Sequence edits in a minibinder against an alphaproteobacterial STAS/SEC14 domain-containing protein

Target, a STAS/SEC14 domain-containing protein from Alphaproteobacteria: MPLHWIIDSRTRLVAVTAEGDFTRTDLEAYLRAVDGGGAVAWRKLFDARHGRPAMGQDDMLAVSVLFRGYHQRGPVGALALVVTDAQAERVSRALGVLASADRSMRIFDDLDKARRWIESVPA

Starting minibinder: MSDDEEWELFALSLIAGSSDLFGAFLDLAAGGEGISGEKAAKAVKLIIKFLKENKENSKKKFKEEEHAKFDEKEKKEAKEKWKKLVEELK

The two are predicted to dock like this:
Amino acid sequence: MPLHWIIDSRTRLVAVTAEGDFTRTDLEAYLRAVDGGGAVAWRKLFDARHGRPAMGQDDMLAVSVLFRGYHQRGPVGALALVVTDAQAERVSRALGVLASADRSMRIFDDLDKARRWIESVPA
Amino acid sequence: MSDDEEWELFALSLIAGSSDLFGAFLDLAAGGEGISGEKAAKAVKLIIKFLKENKENSKKKFKEEEHAKFDEKEKKEAKEKWKKLVEELK
């Protein structure tokens, strides 16, 4: 499975690691596991450095609609997204354009920096 | 080209539902015929065009400092751009 997650109730943190190609189906399974675990509002650390999204345009909409459903029920918690330096430029372009987002979110190319930040955010 | 697009689409899927304006855009895009419909296809094309038009500004911001830092002017400009996208999709 290309996405692996740990829902840690001690720290109220969801840690996700991507390895290899991950699809819309993989992301949807992750999101449903977070919901089923009662962790939608918890802080998230998503390490995508060793992953590669295999997503088309329709896939983006489908995942976004699912996330919209969660946001309508309550807060979704802060997100630290970890990518390689090259990936960060691509991801930053998308996130920079969406500056109107209400979610606290940062992009890192260093896992230790990402963990320090997300752990500093109130649970 | 496809690799860059996939990373941008992934990033958008993670935060798209956490903005009221983007949420309104998504409601229009998925309304009626669902995510496979004609309006959804138009919505995706609008998003991709918008990202391409903003590519150079984002490269500069990434090179200068921490990612995803936005001042109040940038936040206001982003909100106005999304309001226009909602109107165009209607």

All structures and binding outcomes described here were computed, and none was measured experimentally.

As far as binding the target went, L9Q+S18E+S19N was predicted to be detrimental relative to the parent sequence (the best binder so far, here the starting design). No reliable complex was modelled. In the binder's first helix, L9 had packed against target M60, and S18 had paired with the backbone of target D102. Lost hydrophobic packing or charge repulsion may have contributed.

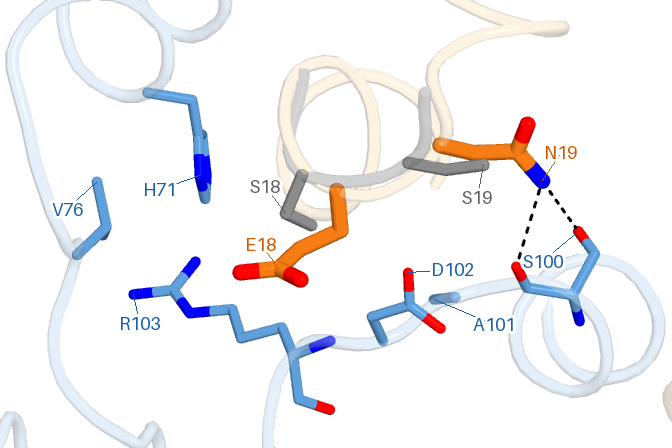
S18E+S19N near target H71 and S100 to R103, with old side chains gray, new ones orange and target residues blue. In every panel, a dashed line is a polar contact in that particular model; the text goes by what most predictions agree on, which may be fewer bonds.

In silico, the D3L+F10R+I15L variant's affinity declined sharply relative to the parent sequence, and its placement was uncertain. Binder F10 had sat among target F22, L27, F46 and M55, a hydrophobic pocket probably unsuited to arginine. D3L also removed the acid that had paired with target R52.

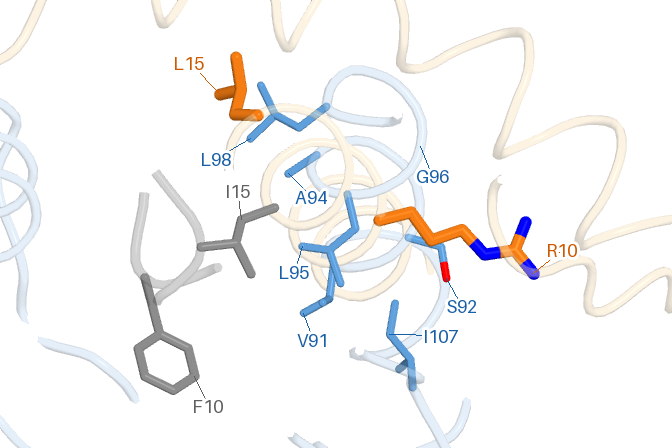
F10R+I15L, superposed on the earlier pose, near target V91, L95 and L98.

With S13A+G17A+S58A, the binder likely ranked below the parent sequence. Binder A17 gained packing against target F67, R68 and H71, but A13 only grazed target M60 and V63, and A58 lost the serine's hydrogen bond to the target R93 backbone.

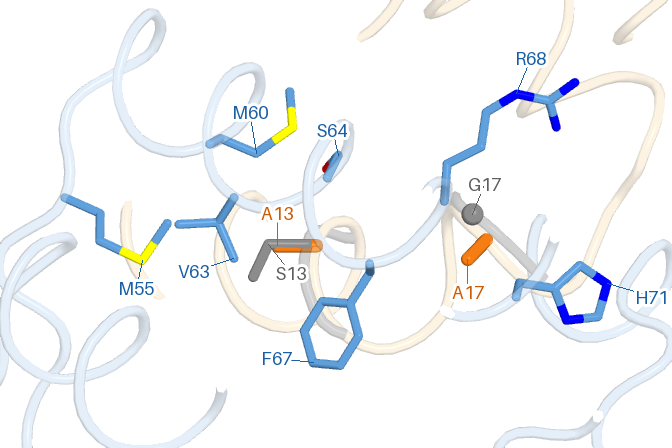
S13A+G17A beside target M60, V63, F67, R68 and H71.

Compared with the parent sequence, the binder carrying S13A+I15M+A78N showed a predicted gain in affinity, and these edits were carried forward. Binder A13 settled against target S64, while M15 added target L95 to the isoleucine's contacts with L98 and M105. In the binder's fourth helix, N78 hydrogen-bonded to the target backbone at V97, A99 and S100, which an alanine side chain cannot do. Individual contributions were not separated.

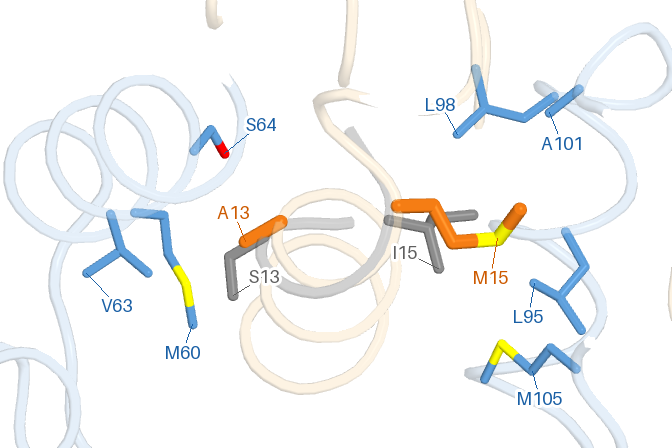
I15M+S13A among target M60, S64, L95, L98 and M105.

For target binding, L21E+A29Y+K63F was predicted to be detrimental. Binder E21 gained a hydrogen bond to target S100, F63 packed against target A88, I107 and F108, and Y29 kept the alanine's contact with target L61. Binder N78 lost its bond to the target V97 backbone, but the contacts did not clearly explain the decline.

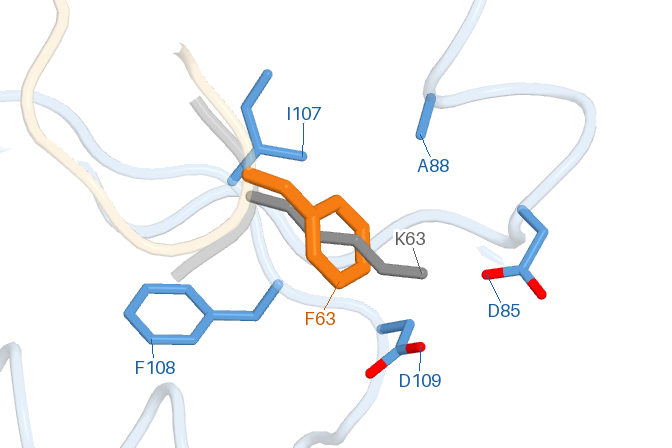
K63F near target D85, A88, I107, F108 and D109.

The G17A variant's computed affinity fell below that of the new parent sequence. The added methyl group packed against target F67, while binder L12 and A13 lost contact with target A94 and S64, respectively. Even this small addition appeared to shift the first helix unfavorably.

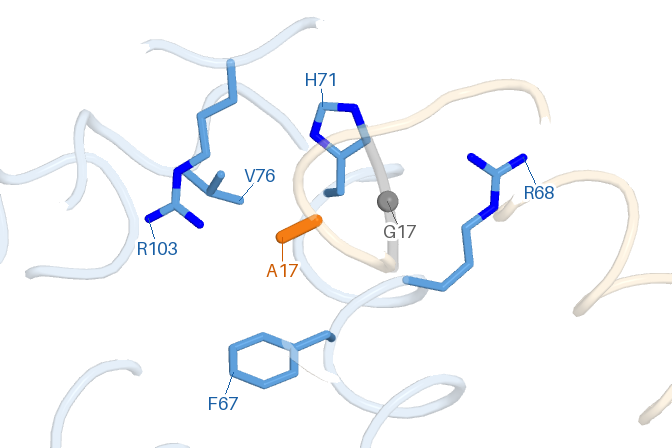
G17A facing target F67, R68 and H71.

With L12Q+A30Y+E66D, the binder likely ranked far below the parent sequence, and no dependable pose emerged. Binder L12 had rested on target A94 and L98, a nonpolar surface plausibly ill-suited to glutamine, and loop residue E66 had lain against target R106. The cause could not be assigned to one edit.

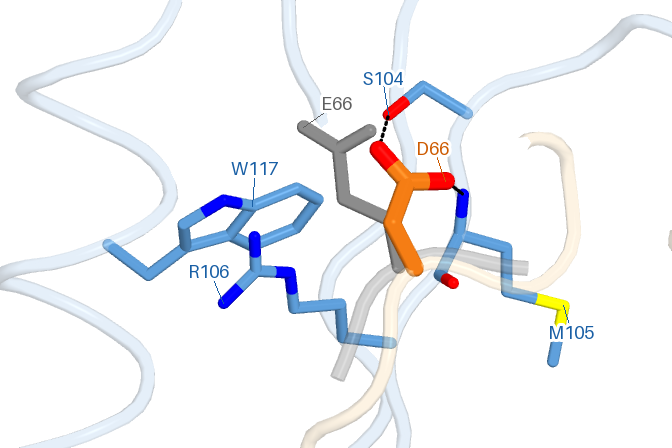
E66D beside target S104, M105, R106 and W117.

Against the parent sequence, the binder carrying E6Q+L21E+K61F showed higher modelled affinity, and all three edits were retained. Binder Q6 exchanged a salt bridge with target R52 for a hydrogen bond to the target M55 backbone and packing on M60. Binder positions 21 and 61 had lacked stable contacts; E21 now bonded to target S100, and F61 covered target L95 and G96, probably burying nonpolar surface.

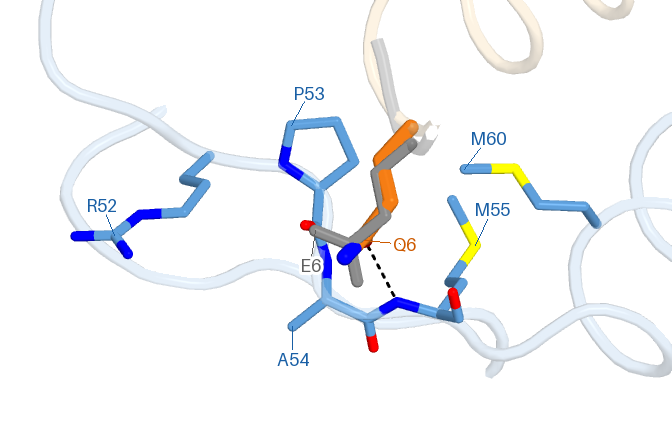
E6Q near target R52, P53, M55 and M60.

In terms of binding the target, D3E was predicted to be beneficial, and it joined the parent sequence. Binder E3 kept the salt bridge with target R52 and also packed against that residue. The extra methylene probably gave the acid a more comfortable reach.

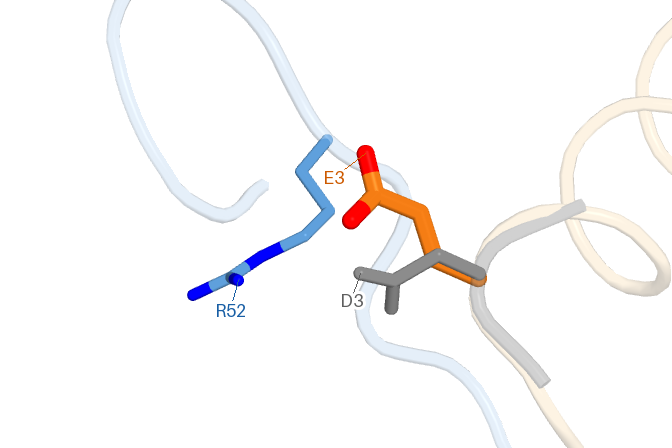
D3E next to target R52.

In silico, the E3Y+G23I+L51M variant's affinity dropped far below that of the parent sequence. Binder Y3 still touched target R52 but could not form the salt bridge, a plausible cost. Binder I23 added packing on target R68, and M51 preserved the leucine's contact with target V97.

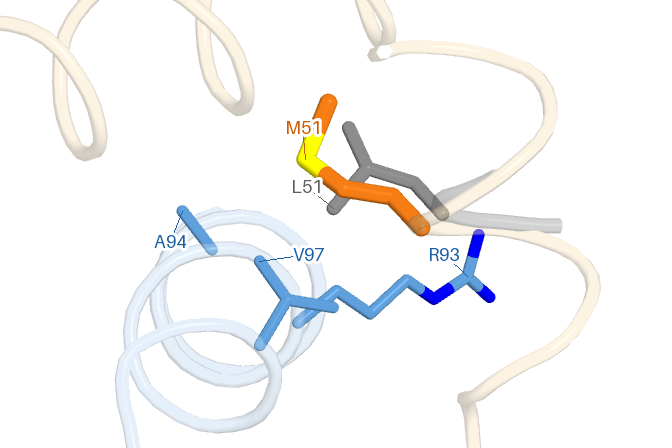
L51M near target R93, A94 and V97.

With S18D+S58Q+E74D, the binder was expected to rank below the parent sequence. Binder D18 lost the serine's hydrogen bonds to target H71 and D102 and brought a negative charge close to D102, probably an unfavorable pairing. Binder Q58 gained a hydrogen bond to target R93, while position 74 remained peripheral.

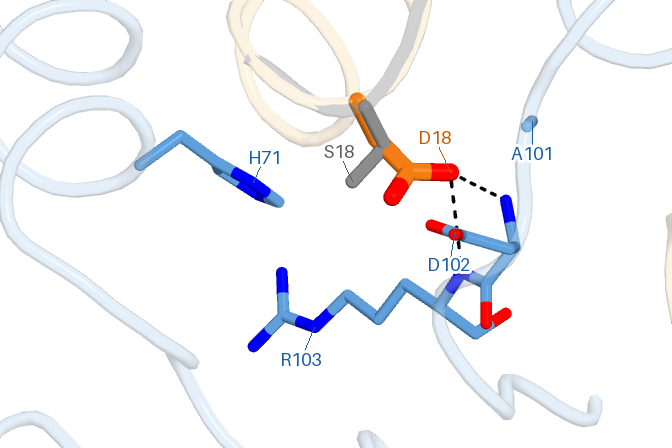
S18D among target H71, A101, D102 and R103.

Relative to the parent sequence, the binder carrying F10M+F61L+N78T showed a large predicted loss of affinity. Binder M10 no longer reached target F22 or F46, L61 left target L95 and G96, and T78 lacked the asparagine's bonds to the target backbone. Aromatic packing and polar anchoring were thus reduced together, and either may have mattered.

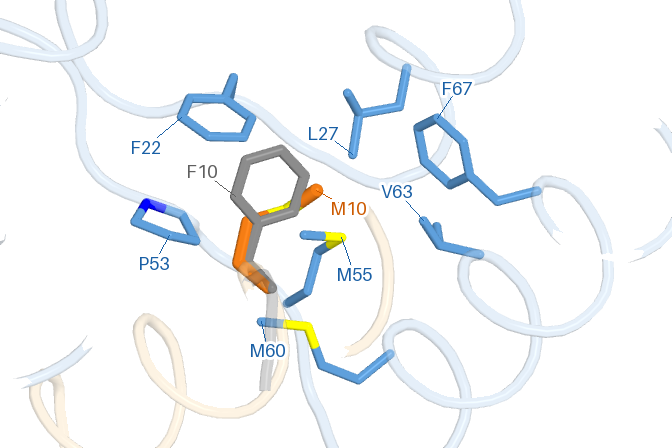
F10M among target F22, L27, P53, M60 and F67.

As far as binding went, W7E+K52E+K63F was predicted to be beneficial, and the set was carried forward. Binder E7 gave up much of the tryptophan's packing but formed a salt bridge with target R52, and the previously unengaged binder position 52 paired with target R93. Both acids plausibly suited this arginine-rich surface. Binder F63 traded salt bridges with target D85 and D109 for broader packing on target A88, I107 and F108. Because K63F had also appeared in a weaker variant, its own value remained uncertain.

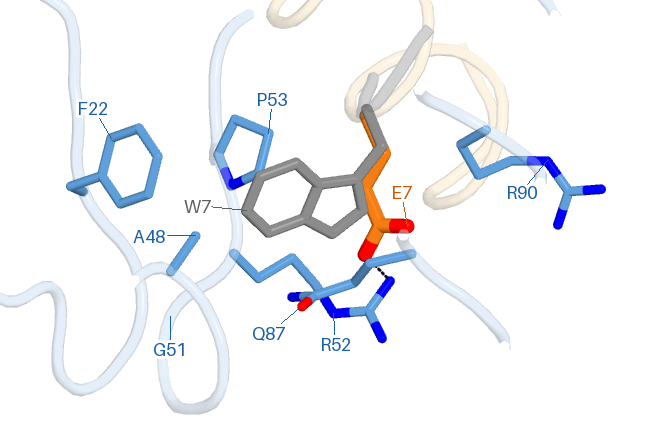
W7E near target F22, R52, P53, Q87 and R90.

The E64D+F70L+E74M variant's modelled affinity declined steeply from that of the parent sequence. In the binder's loop, D64 kept its backbone bonds to target R106 and I107 but lost the salt bridge to target K113, perhaps being too short. Binder L70 gave up the phenylalanine's packing on target G96 and A99, and M74 made only marginal contact.

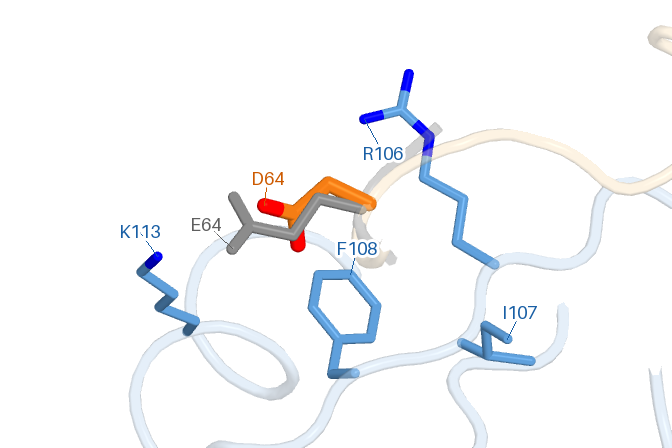
E64D beside target R106, I107, F108 and K113.

With G23Q+E66H+H67M, the binder likely ranked far below the parent sequence, and the complex could not be modelled with confidence. Binder E66 had formed a salt bridge with target R106, while H67 had packed on target L95 and paired with the M105 backbone. Disruption of this loop's fit along the target strand was a plausible cause, although G23Q was not tested separately.

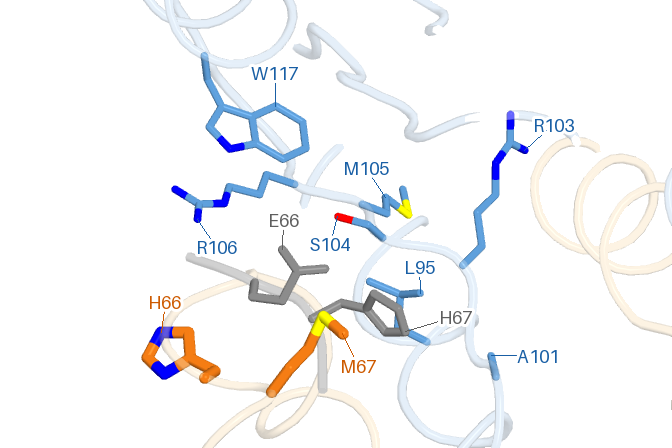
H67M+E66H, superposed on the earlier pose, near target L95 and R103 to R106.

In comparison to the parent sequence, the binder carrying A16E showed a large loss of computed affinity. Binder A16 had fitted against target S64 and R68. The glutamate made neither contact, despite the arginine's opposite charge, and neighboring binder M15 lost target L98 and R103. The site probably had room only for a small side chain.

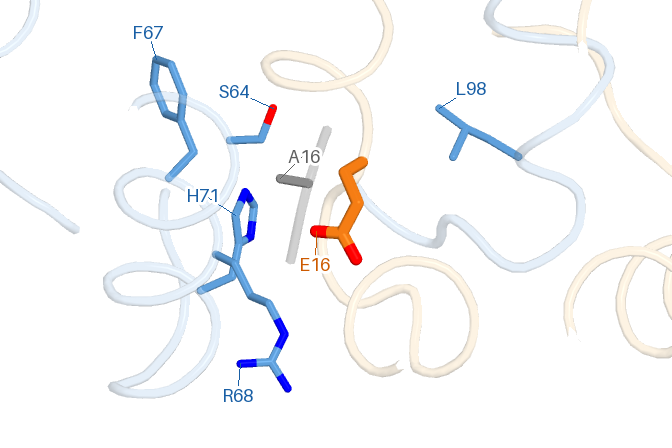
A16E near target S64, F67, R68 and L98.

For binding to the target, E21R+I35S+F62L was predicted to be strongly detrimental. None of the new residues held a stable contact. Binder E21 and F62 had only brushed the target, whereas I35 had packed on target D58, L61 and A62, so loss of this hydrophobic loop contact was the most evident candidate.

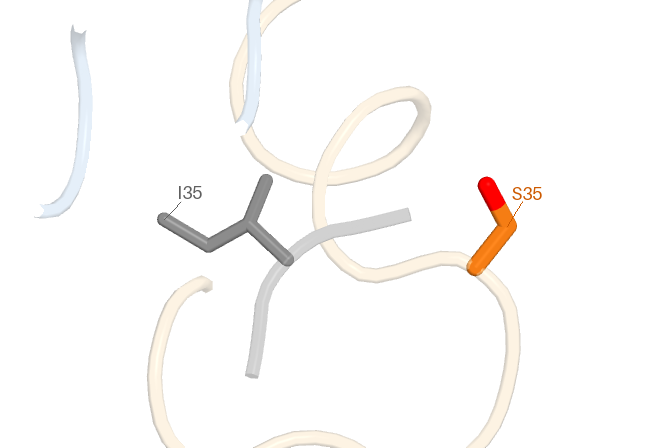
I35S, with the earlier binder superposed on the new pose and no target residue near enough to draw.

In silico, the E3K+E7H+E65D variant's affinity fell far below that of the parent sequence. Binder positions 3 and 7 both lost their salt bridges to target R52, and K3 placed a like charge beside it, probably turning attraction into repulsion. Binder position 65 barely met the target with either acid.

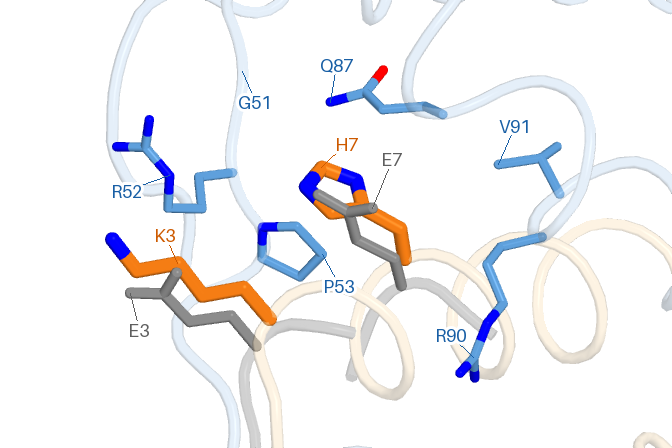
E7H+E3K near target R52, P53, Q87 and R90.

The best design overall combined D3E, E6Q, W7E, S13A, I15M, L21E, K52E, K61F, K63F and A78N. It was predicted to bind far better than the starting design, with a confidently modelled interface.

Final minibinder: MSEDEQEELFALALMAGSSDEFGAFLDLAAGGEGISGEKAAKAVKLIIKFLEENKENSKKFFFEEEHAKFDEKEKKENKEKWKKLVEELK

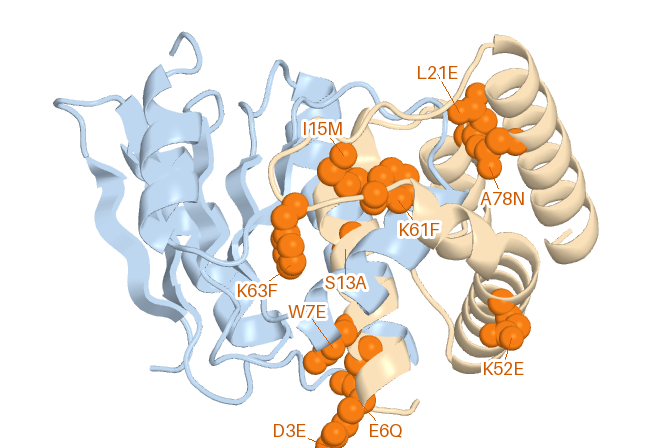
The final complex, with the target pale blue, the binder pale orange and side chains differing from the start as orange spheres.

The predictions favored a first helix with a hydrophobic core: binder F10 in the pocket of target F22, L27 and F46, supported by L9, L12 and M15. Acids at binder positions 3, 7 and 52 complemented target R52 and R93, while A16 and G17 stayed small and S18 stayed neutral. Beyond that helix, the favored binder kept hydrophobic I35 against target L61, aromatic F61, F63 and F70, the loop residues E64, E66 and H67 along the target strand, and N78 bonded to the target backbone. Single edits supported only glutamate over aspartate at position 3, alanine over glutamate at 16 and glycine over alanine at 17; the other preferences were inferred from contacts and combined edits. On that basis, the predictions argued against polar replacements for hydrophobic anchors, added bulk at binder positions 16 and 17, shortened loop acids, and like charges beside target R52 or D102.